A tryptophan stands out at this site on a DUF6922 domain-containing protein from Bacteroidota, on a helical stretch that also carries an arginine and an aspartate. The binder is an antibody Fv.

Target: MKLTKFSNHLFWDVNRDQLDLEKDKSFIIHRVLTYGLWQDWLLIRDYFGVDDIAQTAMKFKELDSKSLAFISAVSETDVHKFRCYITKQSVPKHWNF

Starting design: VH: QVQLQESGPGLVKPSQTLSLTCTVSGYSITSGGAWNWIRQHPGKGLEWIGYIYYSGSTSYNPSLKSRVTISRDTSKNQFSLKLSSVTAADTAVYYCARIEALGDYWGQGTLVTVSS VL: DVVMTQSPLSLPVTLGQPASISCRSSQSVPTFGGIAELEWFQQRPGQSPRLLIYGTSYRASGVPDRFSGSGSGTDFTLKISRVEAEDVGVYYCYQRRPGYQTFGQGTKLEIK

Predicted structure:
């Protein structure tokens, strides 16, 4: 799978030519879960597999509530196994849209 | 162009192990994706047997799990199915496949008959 | 285990007429962004299966627009607006789950 297949908006702040699917796996998965379109999800789902994505996401310090709920549901992994669930802090209400 | 091709014996005796190999060309089996085995009994529908991911991680149909092993040889770009303790009920056309939403590839299928 | 149940199992159709195939999942199909990950495969006589519809309603590359998919939750439908001779074959719904995948029983479409 080539990184050029991902939506352009996912990597707005980095040099896409320097990204590597294996070395930057955690970064890429986090971006797709947070900002990805459905086609971007299909790319990582088909490449890595749901179980591998979930294992990676369990280690994230931060992940928004929607993305957490999604990966927890699709992988059938209890939300409290996720690091970000345990350490989640209240977010100011104007940031919870 | 990605191509998948099944190979192995077309006849297997009851209680033996069915062994098939899928040779993949035009794409490395370690470059991502899930590599599937699927079978189709005579006059019946498709049954997913299991897959091996590019990482080597495997998953199997719960109804077959006790008898199935899927493995790979990355140096030959091949992945293989072993189904132990076969009976006549395991007679089917066996497919290897890569099923992705943005592109699917199937072998042509190989008939395996389980008979004395 | 999730069971996928198709109806009808046999579907004789007159050329040029519409066809409709139902698929029911024993459990709700997982979604991403409101899109259920439910797929349809077509298998023409003597051929390997091919992907027809993904994400409930998205046509795979090269699939004519007379094919459409819809549904949500546990109930999904494949429709062919005007059946052509090349549409003869068996149609399967398919679902990915964590750790396993499953097909419906298949629906055999034939020309009357």
């Amino acid at each position: 799978m080539k990184l050029t297949k991902f939506s352009n908006h996912l990597f707005w702040d980095v040099n896409r030519d320097q990204l590597d699917l294996e070395k930057d796996k955690s970064f890429i998965i986090h971006r797709v879960l947070t900002y990805g379109l459905w086609q971007d999800w299909l790319l990582i789902r088909d490449y890595f597999g749901v179980d591998d994505i979930a294992q990676t996401a369990m280690k994230f310090k931060e992940l928004d509530s929607k993305s957490l709920a999604f990966i927890s549901a699709v992988s059938e992994t209890d939300v409290h196994k996720f690091r970000c669930y345990i350490t989640k802090q209240s977010v100011p209400k104007h940031w919870n849209f | 162009q990605v191509q998948l091709q099944e190979s192995g014996p077309g006849l297997v005796k009851p209680s033996q192990t069915l062994s098939l190999t899928c040779t993949v060309s035009g794409y490395s089996i370690t470059s991502g994706g899930a590599w599937n085995w699927i079978r189709q009994h005579p006059g019946k529908g498709l049954e997913w047997i299991g897959y091996i991911y590019y990482s080597g991680s495997t998953s199997y149909n719960p109804s077959l799990k006790s008898r199935v092993t899927i493995s790979r040889d990355t140096s030959k770009n091949q992945f293989s199915l072993k189904l132990s303790s076969v009976t006549a009920a395991d007679t089917a056309v066996y497919y290897c496949a890569r099923i992705e939403a943005l592109g699917d590839y199937w072998g042509q299928g190989t008939l395996v008959t389980v008979s004395s | 285990d999730v069971v996928m149940t198709q109806s009808p199992l046999s579907l004789p159709v007159t050329l040029g007429q519409p066809a409709s195939i139902s698929c029911r999942s024993s459990q709700s199909v997982p979604t991403f962004g409101g899109i259920a990950e439910l797929e349809w495969f077509q298998q023409r006589p003597g051929q390997s299966p091919r992907l027809l519809i993904y994400g409930t309603s998205y046509r795979a590359s090269g699939v004519p627009d007379r094919f459409s998919g819809s549904g949500s939750g546990t109930d999904f439908t494949l429709k062919i607006s005007r059946v052509e001779a090349e549409d003869v074959g068996v149609y399967y719904c398919y679902q990915r789950r964590p750790g396993y995948q499953t097909f419906g029983q298949g629906t055999k479409l034939e020309i009357k």

Every structure and binding verdict here is computed, and none has been measured at the bench. Binder residues carry H: or L: for the heavy or light chain, numbered sequentially along each; target residues have no prefix.

At the start, the light chain surrounds that tryptophan, Trp38, and its neighbours Trp41 and Arg45, while the heavy chain meets Asp46 through Gly49. Each trial alters the running best.

## Two heavy-chain loops

What happens with H:Tyr53 to Trp in CDR-H2 and H:Glu100 to Asp in CDR-H3? The pair is predicted to be beneficial and becomes the running best. Both keep their partners, Phe48 and Gly49 for the ring and Asp46 for the acid, while H:Gly33 loses a backbone hydrogen bond to Asp46. A broader ring or shorter acid may fit better, but the contacts do not explain the gain.

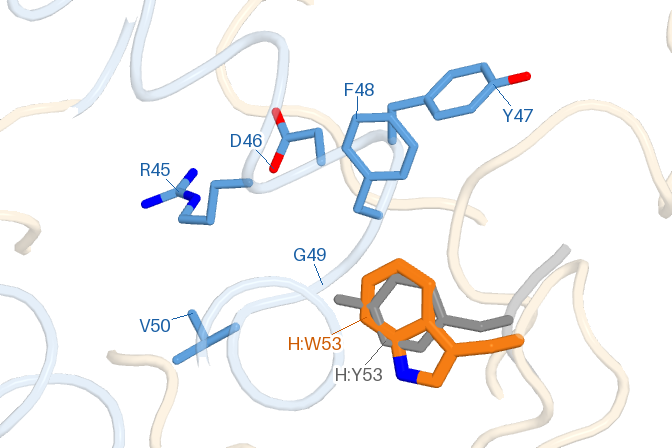
H:Tyr53 to Trp near Phe48 and Gly49, with the old side chain gray, the new one orange and target residues blue. In every panel, a dashed line is a polar contact in that particular model; the text counts only contacts that most of the models share.

## Smaller light-chain residues

How does the design take L:Thr31 to Ala in CDR-L1 and L:Pro98 to Gly in CDR-L3? It is predicted to bind more tightly, and both stay. L:Ala31 only grazes Phe70, as threonine did. L:Gly98 trades proline's packing on Ser75 and Glu76 for a backbone hydrogen bond with Val74, plausibly because glycine has the amide hydrogen that proline lacks. L:Phe32 also reaches Leu33.

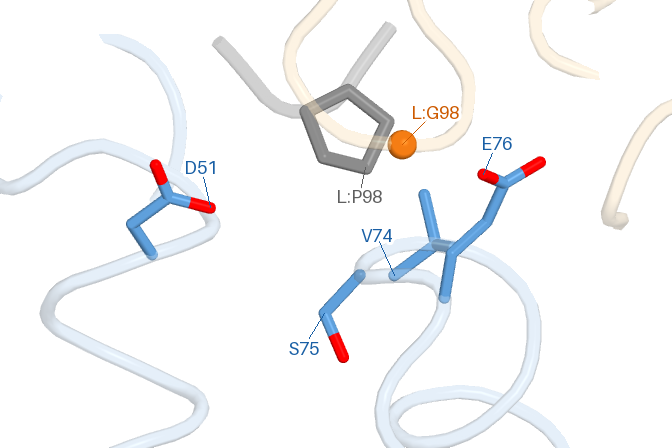
L:Pro98 to Gly beside Val74, Ser75 and Glu76.

## A pair of glycines

What comes of H:Gly33 to Asp in CDR-H1 and L:Gly55 to Asn in CDR-L2? The predicted effect is strongly negative, with no reliable bound arrangement. H:Gly33 had bonded to the backbone of Asp46 and Tyr47, and L:Gly55 had brushed Trp38. Either side chain could crowd the interface, and the aspartate might repel Asp46.

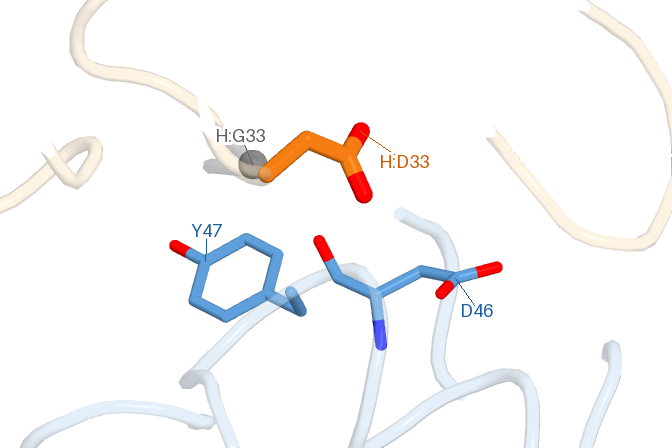
H:Gly33 to Asp near Asp46 and Tyr47, with the variant laid onto the earlier pose.

## Neighbours in CDR-H1

And H:Ser31 to Tyr with H:Gly32 to Ala? This variant is predicted to bind more weakly. Both originals skimmed Tyr47; the alanine now packs against it, while the tyrosine finds no steady partner. H:Gly33 loses its backbone bond to Tyr47, and L:Arg96 a salt bridge with Asp46, suggesting that added bulk shifts the fit.

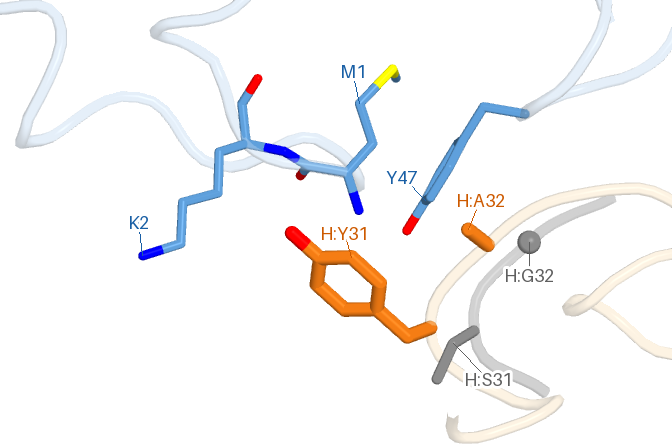
H:Gly32 to Ala and H:Ser31 to Tyr, with Met1, Lys2 and Tyr47.

## A lysine in CDR-L3

What does L:Gly99 to Lys do alone? It is predicted to be beneficial and joins the running best. Glycine hardly touched Val74, whereas lysine reaches Asp51. A positive side chain probably suits this acidic edge, although no salt bridge appears.

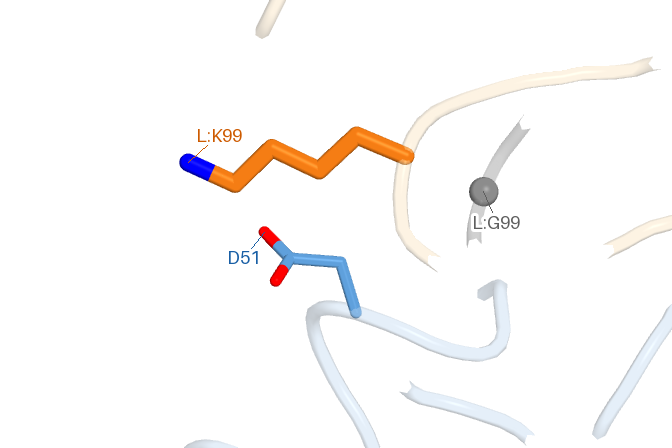
L:Gly99 to Lys beside Asp51.

## Charges in the third loops

How do H:Asp100 to Ser and L:Arg97 to Pro fare? They are predicted to be strongly deleterious. Serine swaps a like-charge encounter with Asp46 for a hydrogen bond, but proline gives up the salt bridge with Glu76 and rests on Val74. L:Pro30 loses Phe70 and Ala73, and H:Tyr54 its packing on Glu22. The missing bridge is a plausible cause, though neither replacement is isolated.

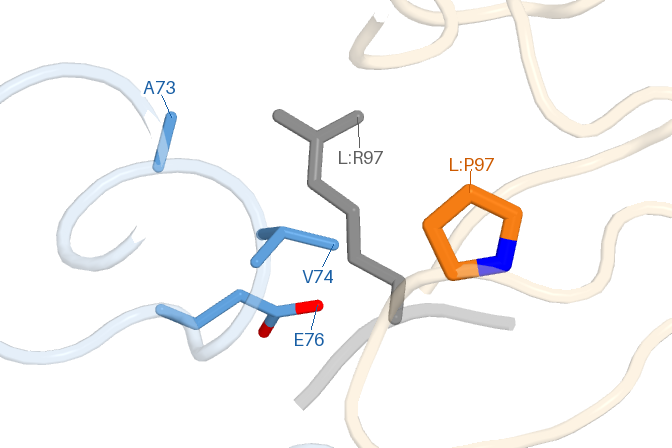
L:Arg97 to Pro near Ala73, Val74 and Glu76.

## An arginine and a valine

What about H:Tyr54 to Arg in CDR-H2 and L:Ile35 to Val in CDR-L1? Weaker binding is predicted. Tyrosine hydrogen-bonded to Glu22 and packed on Tyr47 and Phe48. Arginine forms a salt bridge with Glu22 and bonds to the Tyr47 backbone, but abandons Phe48. Valine still meets Trp38, while L:Glu39 loses its bridge to Arg45. The new ion pair apparently cannot offset the losses.

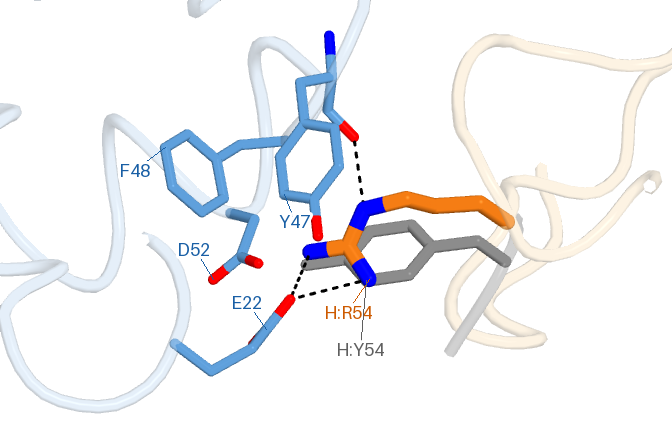
H:Tyr54 to Arg among Glu22, Tyr47 and Phe48.

## Loop and framework

What follows from H:Gly32 to Val and, in the framework, L:Tyr54 to Phe? The predicted effect is sharply negative. Phenylalanine packs on Trp38, where tyrosine lay on Leu42. Valine presses on Tyr47 and, as with alanine here, H:Gly33 loses its bond to that residue. H:Tyr54 also loses packing on Glu22 and Phe48. Position H:32 may have little room, though both variants carried a second replacement.

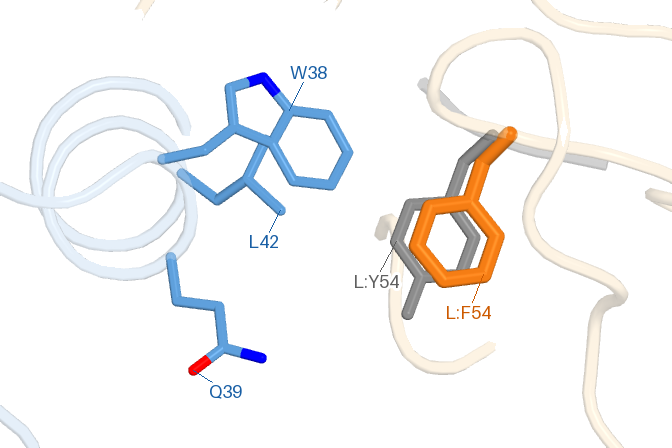
L:Tyr54 to Phe near Trp38, Gln39 and Leu42.

## Two glutamates in CDR-L1

What results from L:Glu37 to Pro with L:Glu39 to Asp? The pair is predicted to be highly deleterious, and no credible complex emerges. Both glutamates formed salt bridges with Arg45, and L:Glu37 also packed on Trp38 and hydrogen-bonded to Trp41. Proline cannot supply those polar bonds, and aspartate may fall short of the arginine.

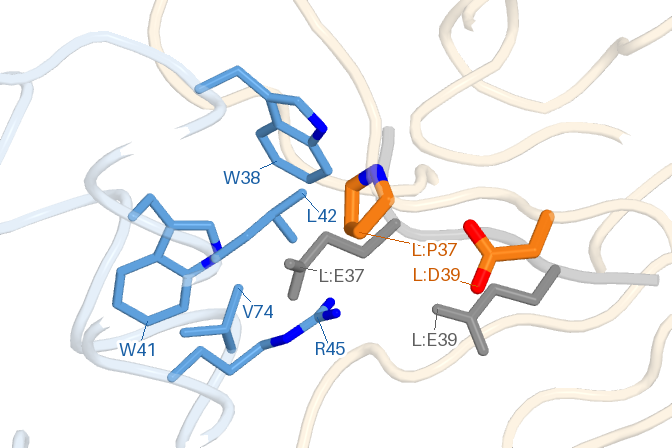
L:Glu37 to Pro and L:Glu39 to Asp, facing Trp38, Trp41 and Arg45.

## A ring and an amide

Where do H:Trp53 to Tyr and L:Gly98 to Asn lead? The design is predicted to bind more weakly. Tyrosine keeps Gly49 but loses Phe48. Asparagine retains the Val74 backbone bond and adds a hydrogen bond to Asp51, yet L:Lys99 loses Asp51 and L:Glu39 its Arg45 bridge. The amide may simply displace the lysine.

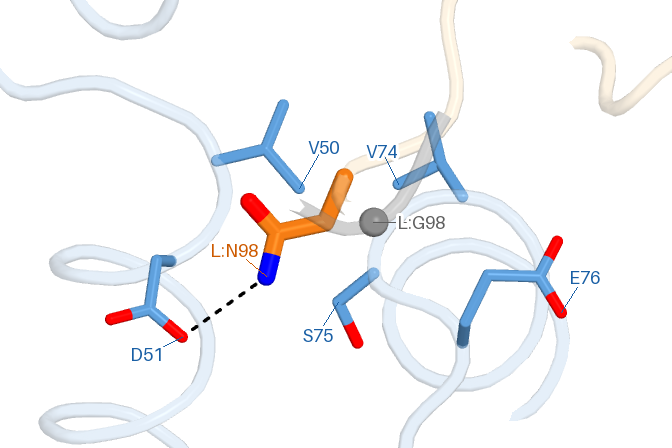
L:Gly98 to Asn among Asp51, Val74 and Ser75.

## One tryptophan out, another in

What happens with H:Trp53 to Ser and L:Ala31 to Trp? Much weaker binding is predicted. Serine leaves Phe48 and Gly49 and merely brushes Asp46 and Tyr47, while H:Tyr54 loses Glu22. The new tryptophan, like alanine, scarcely reaches Phe70. Bulk seems useful only where it has a surface to cover.

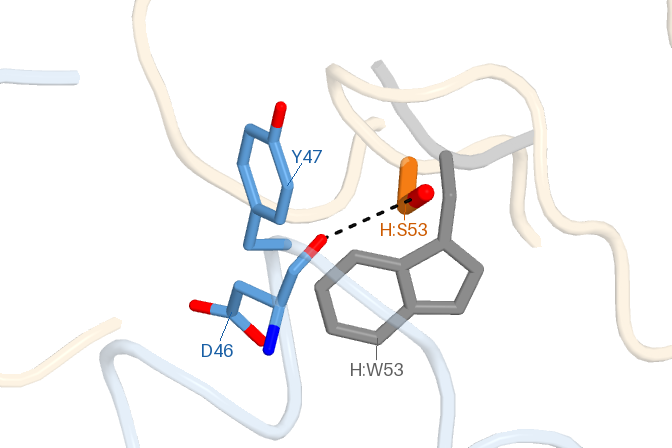
H:Trp53 to Ser near Asp46 and Tyr47, with the old binder laid onto the new pose.

## An alanine and a lysine

How about L:Ile35 to Ala with L:Gly98 to Lys? The predicted effect is strongly negative, leaving no dependable binding mode. Isoleucine had packed on Trp38, and glycine had bonded to the Val74 backbone. Lost hydrophobic cover, a crowded loop or both could be responsible.

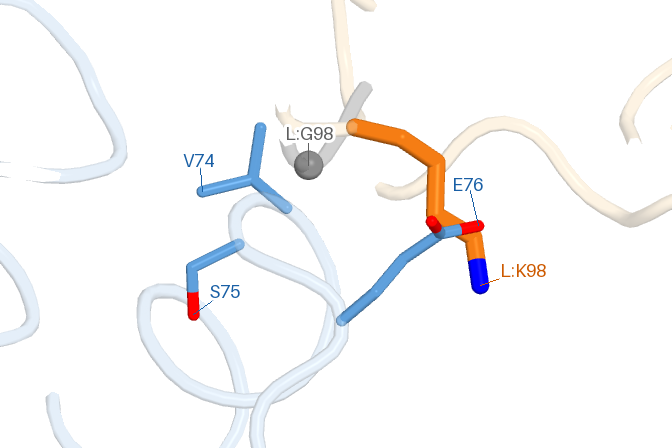
L:Gly98 to Lys near Val74, Ser75 and Glu76, with the variant laid onto the earlier pose.

## Longer charged side chains

What do H:Asp100 to Glu and L:Gly98 to Arg bring? They are predicted to be deleterious. Glutamate still packs on Asp46. Arginine gains a salt bridge with Asp51 and a hydrogen bond to Thr77, but the Val74 backbone bond disappears. H:Tyr54 loses Glu22 and L:Pro30 loses Phe70, so the new bonds may come at the expense of the wider fit.

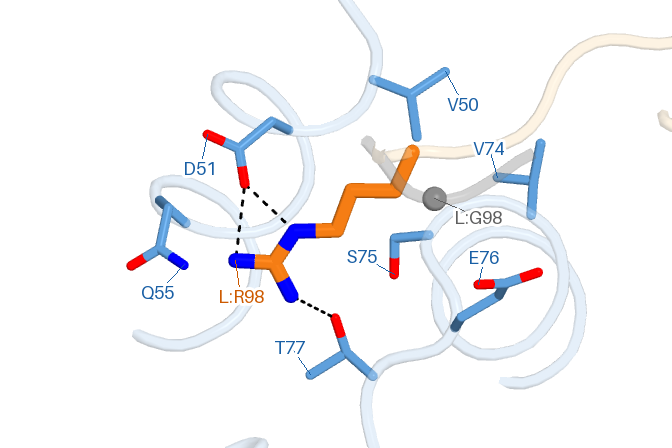
L:Gly98 to Arg among Asp51, Val74, Ser75 and Thr77.

## A glycine and a tyrosine

And H:Ala34 to Gly in CDR-H1 with H:Leu102 to Tyr in CDR-H3? Tighter binding is predicted, and both enter the running best. Position H:34 only skims Asp46 either way. Leucine had no steady partner, whereas tyrosine packs on Leu42, and H:Trp53 gains Asp46. The longer ring plausibly covers more hydrophobic surface, though glycine may share the credit.

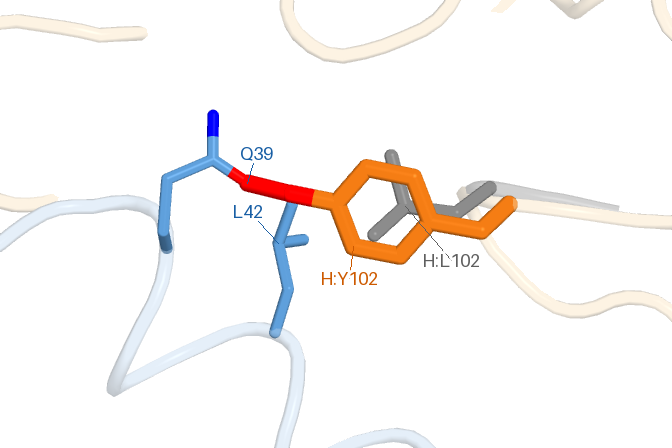
H:Leu102 to Tyr beside Gln39 and Leu42.

## Isoleucine in CDR-L1

What does L:Pro30 to Ile do? Its predicted effect is negative. Isoleucine packs on the same Phe70, Ala73 and Val74, but L:Phe32 loses Leu33. Proline's rigid ring may help shape this loop.

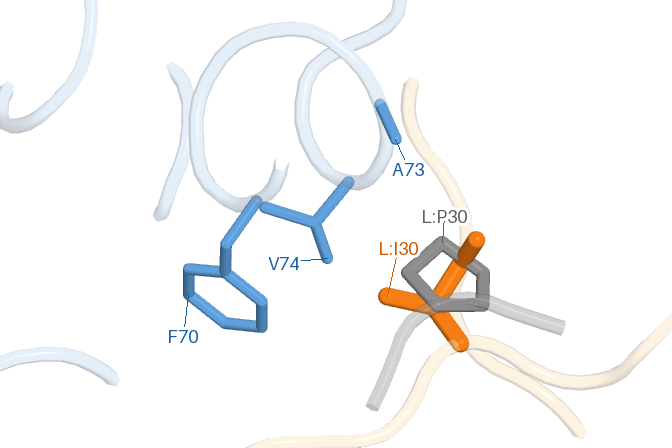
L:Pro30 to Ile against Phe70, Ala73 and Val74.

## Valine in CDR-L1

And the smaller replacement, L:Pro30 to Val? It too is predicted to be deleterious. The partners are unchanged, so contacts offer no explanation. Both results fit a preference for proline's backbone restraint.

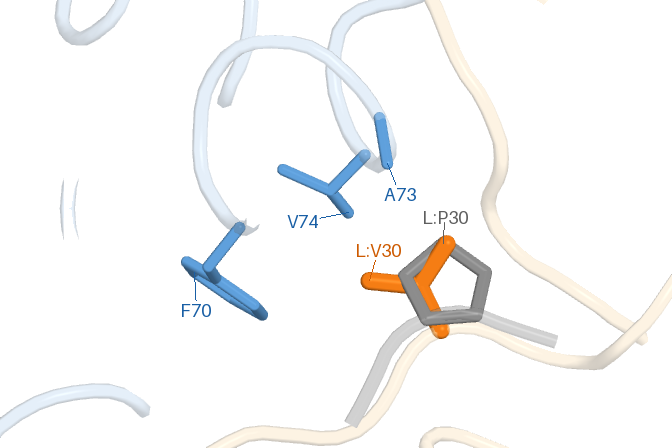
L:Pro30 to Val against Phe70, Ala73 and Val74.

## An acid in CDR-H2

What comes of H:Tyr51 to Glu? It is predicted to be neutral, and the running best stands. Tyrosine only grazed Asp51, and glutamate has no steady partner, so the position seems peripheral. H:Trp53 loses packing on Asp46 and Tyr47 without evident cost.

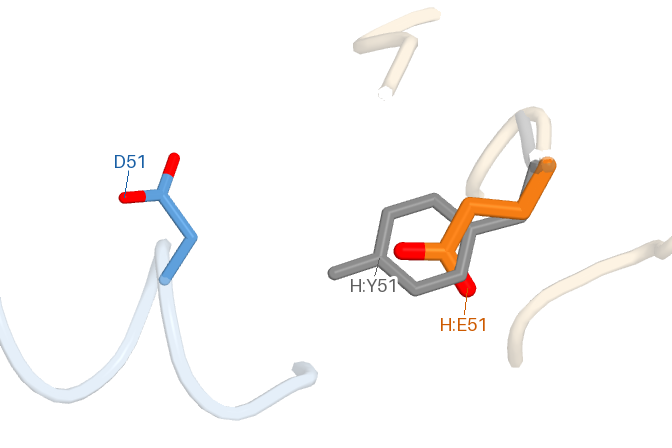
H:Tyr51 to Glu near Asp51.

## What this target wants

The best design overall carries H:Gly34, H:Trp53, H:Asp100, H:Tyr102, L:Ala31, L:Gly98 and L:Lys99. It is predicted to bind much more tightly than the start, with a confidently modelled interface.

Final design: VH: QVQLQESGPGLVKPSQTLSLTCTVSGYSITSGGGWNWIRQHPGKGLEWIGYIWYSGSTSYNPSLKSRVTISRDTSKNQFSLKLSSVTAADTAVYYCARIDAYGDYWGQGTLVTVSS VL: DVVMTQSPLSLPVTLGQPASISCRSSQSVPAFGGIAELEWFQQRPGQSPRLLIYGTSYRASGVPDRFSGSGSGTDFTLKISRVEAEDVGVYYCYQRRGKYQTFGQGTKLEIK

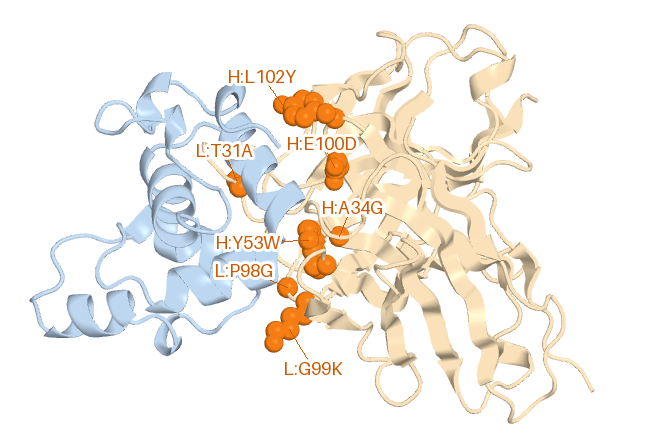
The final complex, with the target pale blue, the binder pale orange and side chains that differ from the start as orange spheres.

The predictions favor glutamates at L:37 and L:39 facing Arg45, and hydrophobic cover of Trp38 from L:Phe32, L:Ile35 and L:Tyr58. They favor large aromatics at H:53 and H:54 over Tyr47 to Gly49, tyrosines at H:102 and L:54 against Leu42, and proline at L:30 against Phe70, Ala73 and Val74. At the acidic edge they favor L:Arg97 for Glu76 and lysine at L:99, although its Asp51 contact is not a steady feature of the final model.

Glycine is preferred at H:32, H:33 and L:98, where the backbone lies close to the target. The predictions argue against adding bulk there, shrinking the hydrophobic contacts, or gaining a polar bond at the cost of the surrounding fit. Most of these preferences rest on paired replacements; only those at L:30 and L:99 were isolated.